Refining a nanobody against a bacterial response regulatory domain

The target is a bacterial response regulatory domain-containing protein.

Target sequence: MARILVIDDDIQICEMLSQMLQKEGFEVAYAENGIKAGRIYRAIFVDLVITDIIMPDKEGLETIVELRRDFPDIKIIAISGGGRVGPEPYLKMAKSMGAMFTFVKPIDRGELVDAIHKALGSEKK

Starting nanobody, numbered sequentially along the chain: QVQLVESGGGSVQAGGSLRLSCAASGSTFSSYTKAWFRQAPGKGREGVAVISRSAYYADAVKGRFTISQDNAKNTLYLQMNSLKPEDTAMYYCAALDAYVNSEDGLNPRLYQYWGQGTQVTVSS

The two are predicted to dock like this:
Amino acid sequence: MARILVIDDDIQICEMLSQMLQKEGFEVAYAENGIKAGRIYRAIFVDLVITDIIMPDKEGLETIVELRRDFPDIKIIAISGGGRVGPEPYLKMAKSMGAMFTFVKPIDRGELVDAIHKALGSEKK
Amino acid sequence: QVQLVESGGGSVQAGGSLRLSCAASGSTFSSYTKAWFRQAPGKGREGVAVISRSAYYADAVKGRFTISQDNAKNTLYLQMNSLKPEDTAMYYCAALDAYVNSEDGLNPRLYQYWGQGTQVTVSS
Repeated sequence: MARILVIDDDIQICEMLSQMLQKEGFEVAYAENGIKAGRIYRAIFVDLVITDIIMPDKEGLETIVELRRDFPDIKIIAISGGGRVGPEPYLKMAKSMGAMFTFVKPIDRGELVDAIHKALGSEKK
Repeated sequence: QVQLVESGGGSVQAGGSLRLSCAASGSTFSSYTKAWFRQAPGKGREGVAVISRSAYYADAVKGRFTISQDNAKNTLYLQMNSLKPEDTAMYYCAALDAYVNSEDGLNPRLYQYWGQGTQVTVSS
């Protein structure tokens, strides 16, 4: 059973994603920032991270970059609520974090689940 | 920051019951992942029970121990029934400001806040 870590400072988003992904058969943890998320990742070996690109705490993004350095095979899906400046800065940030897929909120369940399976190598063949 | 204080430990004969309490102060911990751990002399700290949306238990205590919480009192509980000498240990309350709703919550490395412990001794 794959383990997913959700990182988003909006607890309602974390709860929604957790319930949705658990219904799909995943085990889910979540944290409000990258520092707390890093603690979880190092303790329980997460198969995939779903993270908000735009977080108020820049230290959280640095923690994700550090996890990428320490765990080169880490799998990341990035999500974005947009912002004042549109999606282009968020795409650049997602590339620097090493995200495999990106999504704009609100998130389509089917598309997210499909991306998770592709990231984990569990796609239809 | 949250501070955790355990109480309710003591000595009991095998087959007896105890109820442990963990009072939190400094902030509410109703949304935290919360757990009980135990450590026997010369052994590592092991997970006993964890609660978030659901409760999860170590195999050794399933059916005998019940974790619960009272959010109005900011308190975590462990009801321990049918106690065995093997349950003798220092029991610790722990909390994590994140959500883990699985047996993975029994991993002590996850937890950021810890109590000082309360001793449980079960004589044969």

All structures and binding effects here are computed estimates that only experiments could confirm.

Round 1. Q: In the binder's CDR3 loop, Leu96 grazes target Arg39, while Tyr99 lies against target Tyr30 and shares a backbone hydrogen bond with it. What is the predicted impact of Leu96Tyr/Tyr99Ala on binding strength? A: It decreases, so the starting design stays. The variant cannot be placed reliably on the target. Alanine can still make backbone bonds, so the lost ring at 99 or the added bulk at 96 may be responsible.

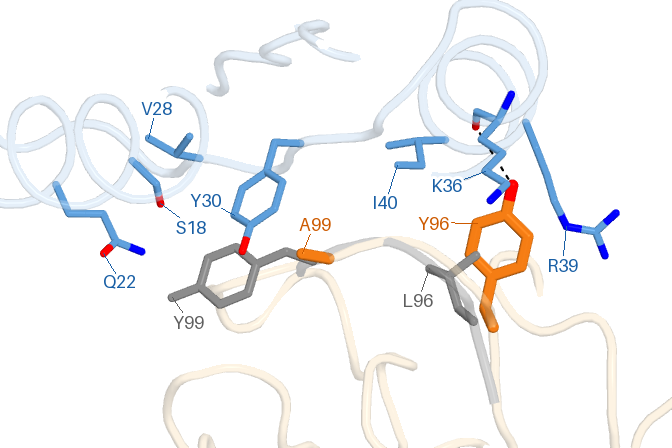
Leu96Tyr/Tyr99Ala near target Tyr30 and Arg39, with old side chains gray, new ones orange and target residues blue. Each close-up shows one of several predicted models, with close polar atoms joined by dashes; a bond that most other predictions lack is treated as absent in the text.

Round 2. Q: Binder Asp104 forms a salt bridge with target Arg3, touches Ile44 and sits near the like-charged Glu27. Binder Leu110 rests on target Ile40, Ala43 and Ile44. Would Asp104Glu/Leu110Glu be expected to bind better or worse than the starting design? A: Much worse, and it is dropped. No dependable binding arrangement emerges. A plausible cause is the carboxylate at 110, which would give up water to sit on a nonpolar patch.

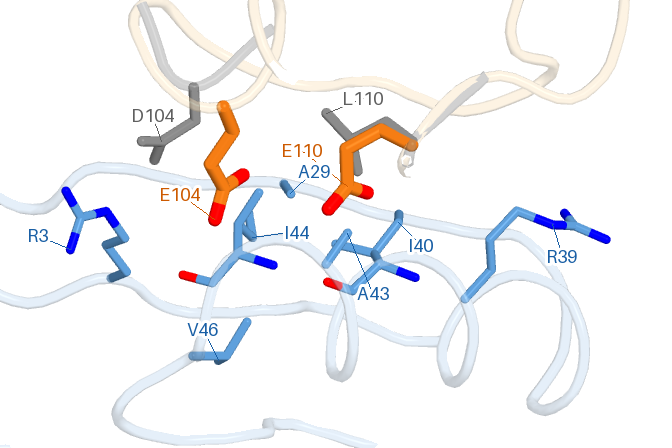
Asp104Glu/Leu110Glu overlaid on the earlier design's pose, near target Arg3, Ile40, Ala43 and Ile44.

Round 3. Q: In CDR3, Val100 brushes target Val28 and Ala29, and Asn101 brushes target Gln22 and Val28. Is Val100Leu/Asn101Ser predicted to bind worse? A: Yes, far worse, and the starting design remains. The variant's position on the target is uncertain. Such light contacts do not explain the drop, though these residues may help shape the loop.

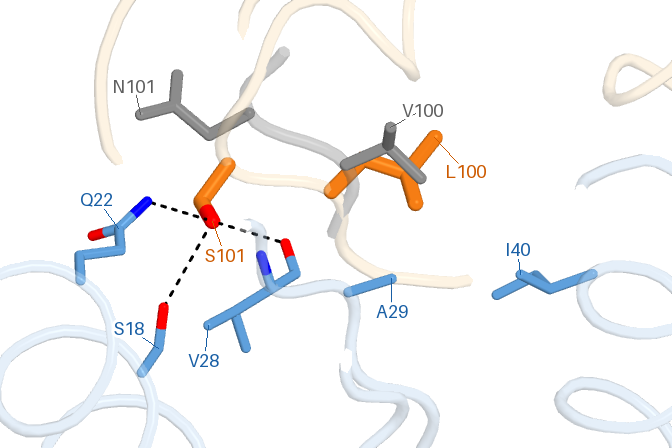
Val100Leu/Asn101Ser beside target Gln22, Val28 and Ala29.

Round 4. Q: Binder Asn107 hydrogen-bonds to the backbone of target Ala43, on the helix that binder Leu110 also covers. Is Asn107Thr/Leu110Asn tolerated without a predicted loss of affinity? A: No, the computed loss is large, and the pair is discarded. The model finds no convincing fit. Threonine may be too short to keep the hydrogen bond, and asparagine is a polar partner for a greasy patch.

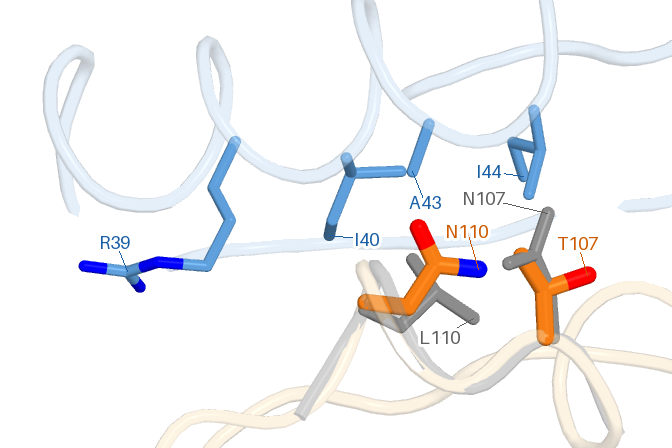
Asn107Thr/Leu110Asn overlaid on the earlier design's pose, near target Ile40, Ala43 and Ile44.

Round 5. Q: Binder Asp104 lies between the target's positive Arg3 and negative Glu27, and binder Gln112 leans on target Arg39. In which direction is Asp104Arg/Gln112Glu predicted to shift affinity? A: Upward, making this the best design so far. Arg104 forms a salt bridge with target Glu27 and still touches Ile44 and Arg3, although Arg3 is now a like charge. Glu112 stays against target Arg39. Elsewhere, binder Tyr99, Val100 and Asn107 gain contact with target Ala29, Ile40 and Ile44, respectively. The new charge pairing may seat the loop better, and an acid suits the basic helix near 112, but the two effects cannot be separated.

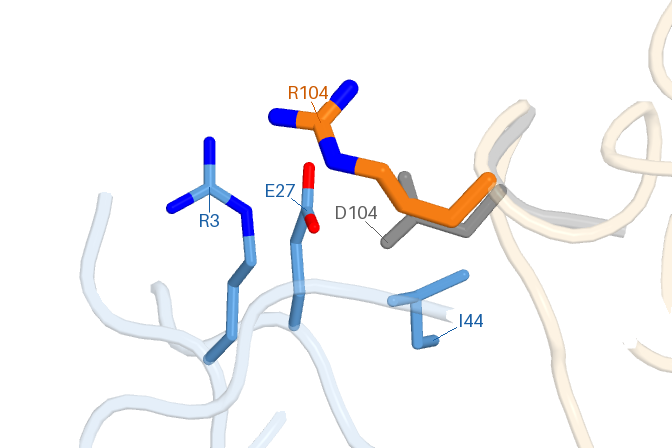
Asp104Arg among target Arg3, Glu27 and Ile44.

Round 6. Q: Binder Tyr99 now covers target Ala29 and Tyr30, keeping its backbone bond, and binder Glu112 adjoins target Arg39. How does Tyr99Asn/Glu112Arg affect modelled binding strength? A: It falls sharply, so the round 5 design stays. The variant has no well-defined placement. Asparagine offers less surface to the target strand, and arginine at 112 probably meets repulsion from target Arg39.

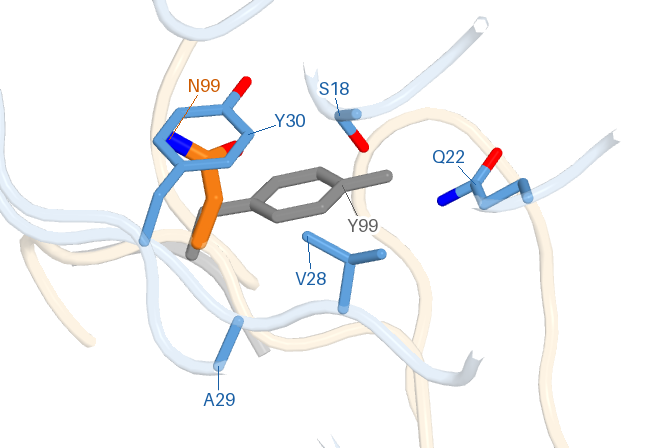
Tyr99Asn near target Val28, Ala29 and Tyr30.

Round 7. Q: In CDR2, Arg53 touches target Gln19 and hydrogen-bonds to Gln22. Binder Leu110 covers its nonpolar patch and makes a backbone hydrogen bond to target Arg39. Would Arg53Tyr/Leu110Val be expected to bind better or worse than the best design so far? A: Considerably worse, and it is set aside. Its docking is unreliable. Valine is hydrophobic but shorter, so it may not span the patch, and a rigid ring may fit poorly at 53.

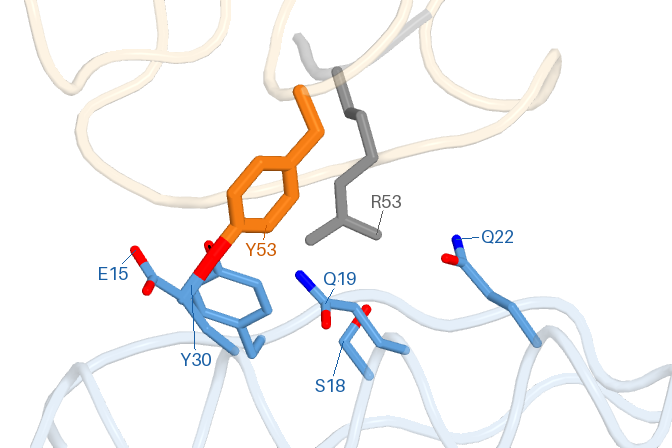
Arg53Tyr near target Gln19 and Gln22.

Round 8. Q: Binder Val100 now rests against target Ile40, while binder Asn101 only skims target Gln22 and Val28. Is Val100Tyr/Asn101His predicted to bind worse? A: Yes, by a wide margin, and neither change is kept. No trustworthy complex results. Two rings may crowd this stretch, although the failure of milder substitutions in round 3 suggests that precise shape matters as well as size.

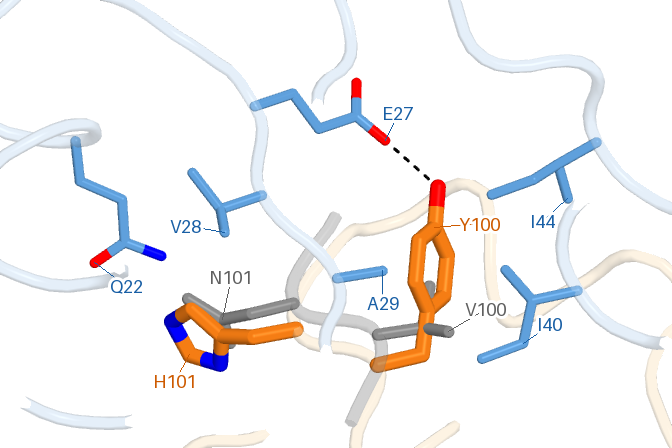
Val100Tyr/Asn101His near target Gln22, Val28 and Ile40.

Round 9. Q: In CDR3, Arg109 has only glancing contact with target Arg39, Arg42 and Ala43, and the backbone of Tyr111 hydrogen-bonds to Arg39. Does the model tolerate Arg109Asn/Tyr111Ala without loss of affinity? A: No, predicted affinity drops steeply, and the round 5 design holds. The binding geometry is unresolved. The listed contacts explain little, since alanine keeps its backbone, but the tyrosine ring may brace the loop.

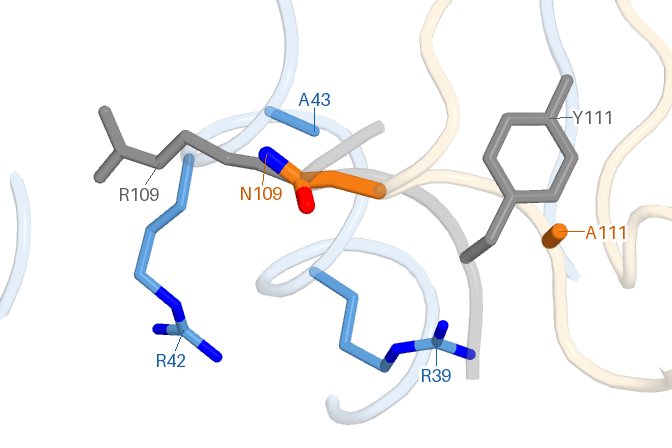
Arg109Asn/Tyr111Ala beside target Arg39, Arg42 and Ala43.

Round 10. Q: Binder Ser102 sits against target Glu27, and binder Glu112 against target Arg39. Which way is Ser102Gly/Glu112Tyr expected to move affinity? A: Strongly downward, so the pair is left behind. Gly102 has no lasting contact with the target. Tyr112 still touches target Arg39, but binder Leu110 loses its backbone bond to that residue. Glycine may loosen the loop, and tyrosine removes a negative charge beside a basic helix.

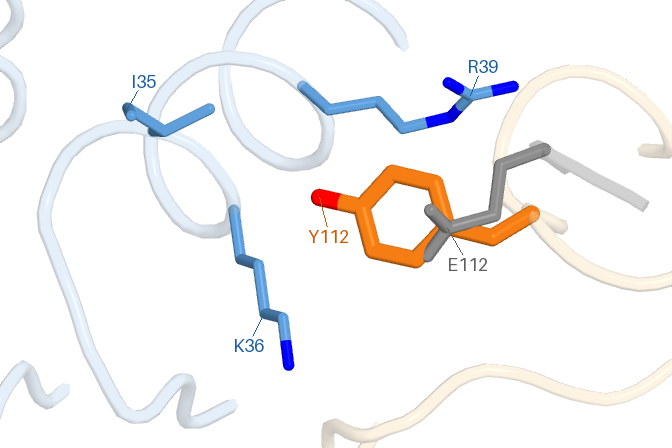
Glu112Tyr near target Ile35, Lys36 and Arg39.

Round 11. Q: In CDR3, Ala98 nestles against target Ala31, and Ser102 touches target Glu27. What does Ala98Met/Ser102Arg do to predicted binding strength? A: It lowers it greatly, and the round 5 design remains. The model cannot settle on a binding mode. Arginine would seem to complement Glu27, so methionine crowding the close approach to Ala31 is one suspect, though neither change is tested alone.

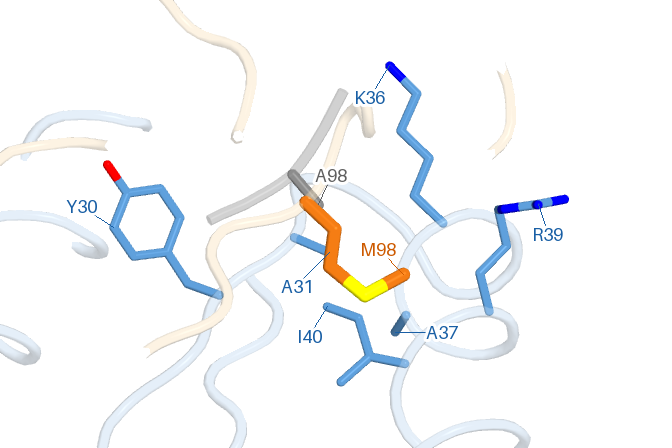
Ala98Met overlaid on the earlier design's pose, near target Tyr30, Ala31 and Lys36.

Round 12. Q: Binder Tyr99 lies along target Ala29 and Tyr30, and binder Arg109 is at the fringe of the helix carrying target Arg39. Should Tyr99Leu/Arg109Ile bind better or worse in the model? A: Far worse, and it is not carried forward. Its placement is again doubtful. Alanine, asparagine and leucine at 99 have each appeared in a losing pair, which suggests that the flat ring matters more than hydrophobicity alone.

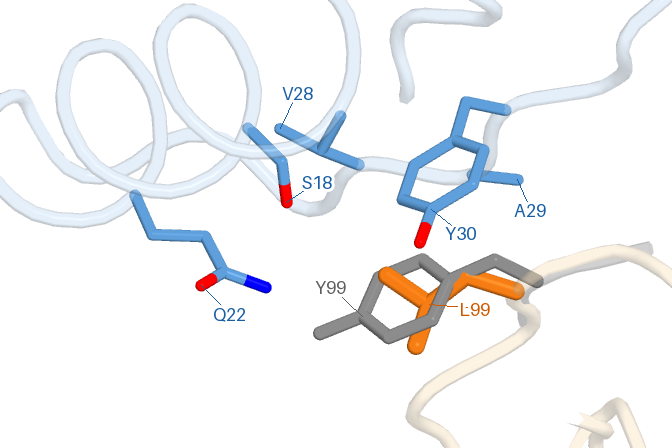
Tyr99Leu beside target Val28, Ala29 and Tyr30.

Round 13. Q: Binder Arg53 meets target Gln19 and Gln22, and binder Leu110 sits on target Ile40, Ala43 and Ile44. Is Arg53Asn/Leu110Tyr expected to bind worse? A: Yes, much worse, leaving the round 5 design in place. No credible arrangement is found. Charged, polar, smaller and now larger replacements at 110 have all accompanied large losses, so the patch probably favors leucine's particular shape.

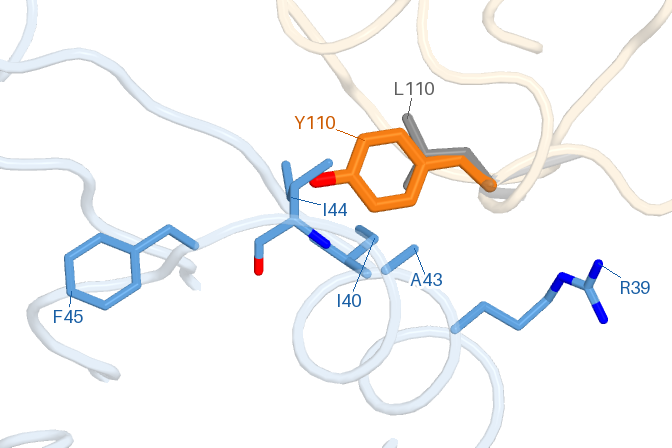
Arg53Asn/Leu110Tyr is shown at position 110, overlaid on the earlier design's pose, near target Ile40, Ala43 and Ile44.

Round 14. Q: Binder Arg53 hydrogen-bonds to target Gln22 and touches Gln19, while binder Arg109 skirts target Arg39, Arg42 and Ala43. Is Arg53Ser/Arg109Asn tolerated without a predicted loss of affinity? A: Yes, and computed affinity even improves, giving a new best design so far. Ser53 makes no consistent target contact, Asn109 just grazes target Arg39 and Ala43, and binder Asn107 loses contact with target Ile44. These contacts do not account for the gain, but removing a positive charge near two target arginines may help. Asn109 was also present in round 9, which points to Tyr111Ala as the likelier problem there.

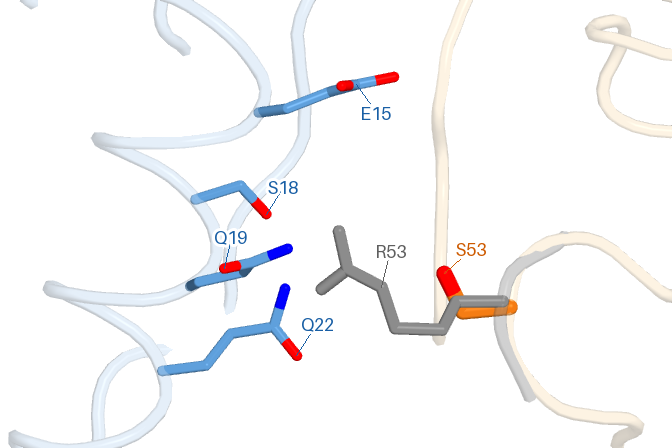
Arg53Ser near target Glu15, Gln19 and Gln22.

Round 15. Q: Neither Ser53 in CDR2 nor Glu103 in CDR3 holds a steady contact with the target. In which direction is Ser53Gly/Glu103Arg predicted to shift affinity? A: Downward, so the round 14 design stays. Neither new residue engages the target, and contacts offer no explanation. Glycine might make CDR2 too flexible.

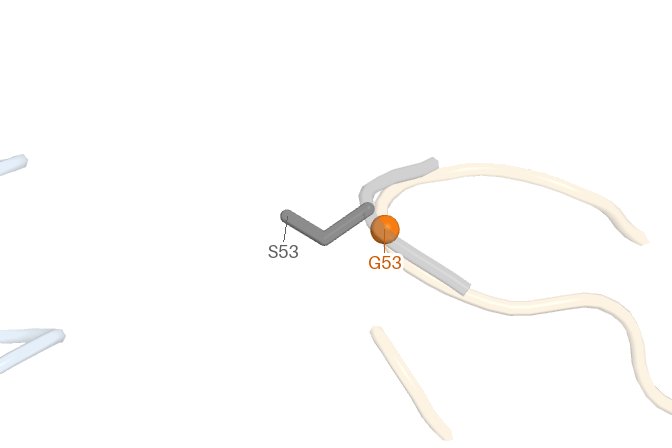
Ser53Gly, with no target residue close enough to be drawn.

Round 16. Q: Binder Ser102 touches and hydrogen-bonds to target Glu27, while binder Glu103 has no regular partner on the target. What is the predicted impact of Ser102Pro/Glu103Arg on binding strength? A: It increases, and both substitutions are kept. Pro102 gives up the serine's contacts, but Arg103 forms a salt bridge with target Glu27. Binder Val100 gains contact with target Ala29, binder Asn101 meets target Glu27, and binder Glu112 forms a salt bridge with target Lys36. Binder Tyr99 loses a hydrogen bond to target Gln22. Since Arg103 found no partner in round 15, proline may be holding the loop in a shape that aims it at Glu27.

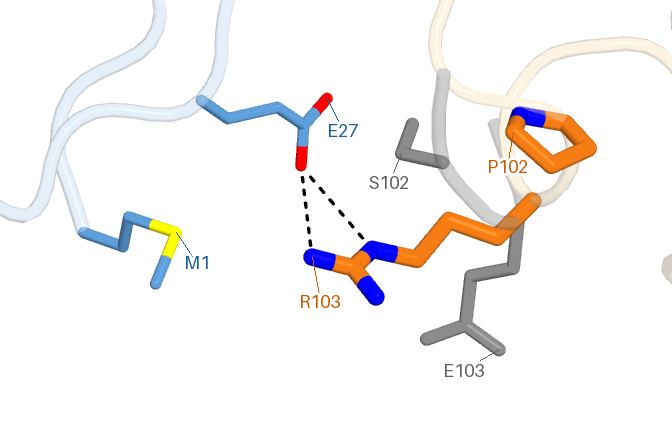
Ser102Pro/Glu103Arg near target Met1 and Glu27.

The round 16 design is the best overall. It carries Arg53Ser/Ser102Pro/Glu103Arg/Asp104Arg/Arg109Asn/Gln112Glu and is predicted to bind far better than the starting design, through a confidently modelled interface.

Final sequence: QVQLVESGGGSVQAGGSLRLSCAASGSTFSSYTKAWFRQAPGKGREGVAVISSSAYYADAVKGRFTISQDNAKNTLYLQMNSLKPEDTAMYYCAALDAYVNPRRGLNPNLYEYWGQGTQVTVSS

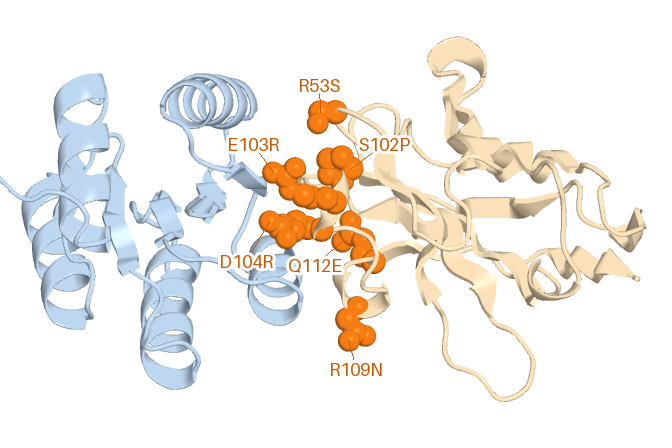
The whole final complex, with the target pale blue, the binder pale orange and the side chains that differ from the start as orange spheres.

The predictions favor a binder whose CDR3 carries the interface. Along the target strand from Val28 to Ala31, they favor a small Ala98, an aromatic Tyr99 with its backbone bond to target Tyr30, and a compact Val100 between target Ala29 and Ile40. On the target helix, they favor Leu110 over Ile40 and Ala43, Asn107 bonding to the Ala43 backbone, and Tyr111 bonding through its own backbone to Arg39.

Around this core, the predictions favor matched charges. Binder Arg103 and Arg104 pair with target Glu27, with Pro102 perhaps shaping the loop. Binder Glu112 and Asp97, the latter never varied, pair with target Lys36. Positions 53 and 109 can hold the small polar residues serine and asparagine, with little target contact.

The predictions disfavor losing the rings at 99 or 111, replacing Leu110, enlarging 98 or 100, putting arginine or tyrosine at 112, and placing glycine at 53 or 102. Every substitution was tried as half of a pair, so each of these preferences remains an inference.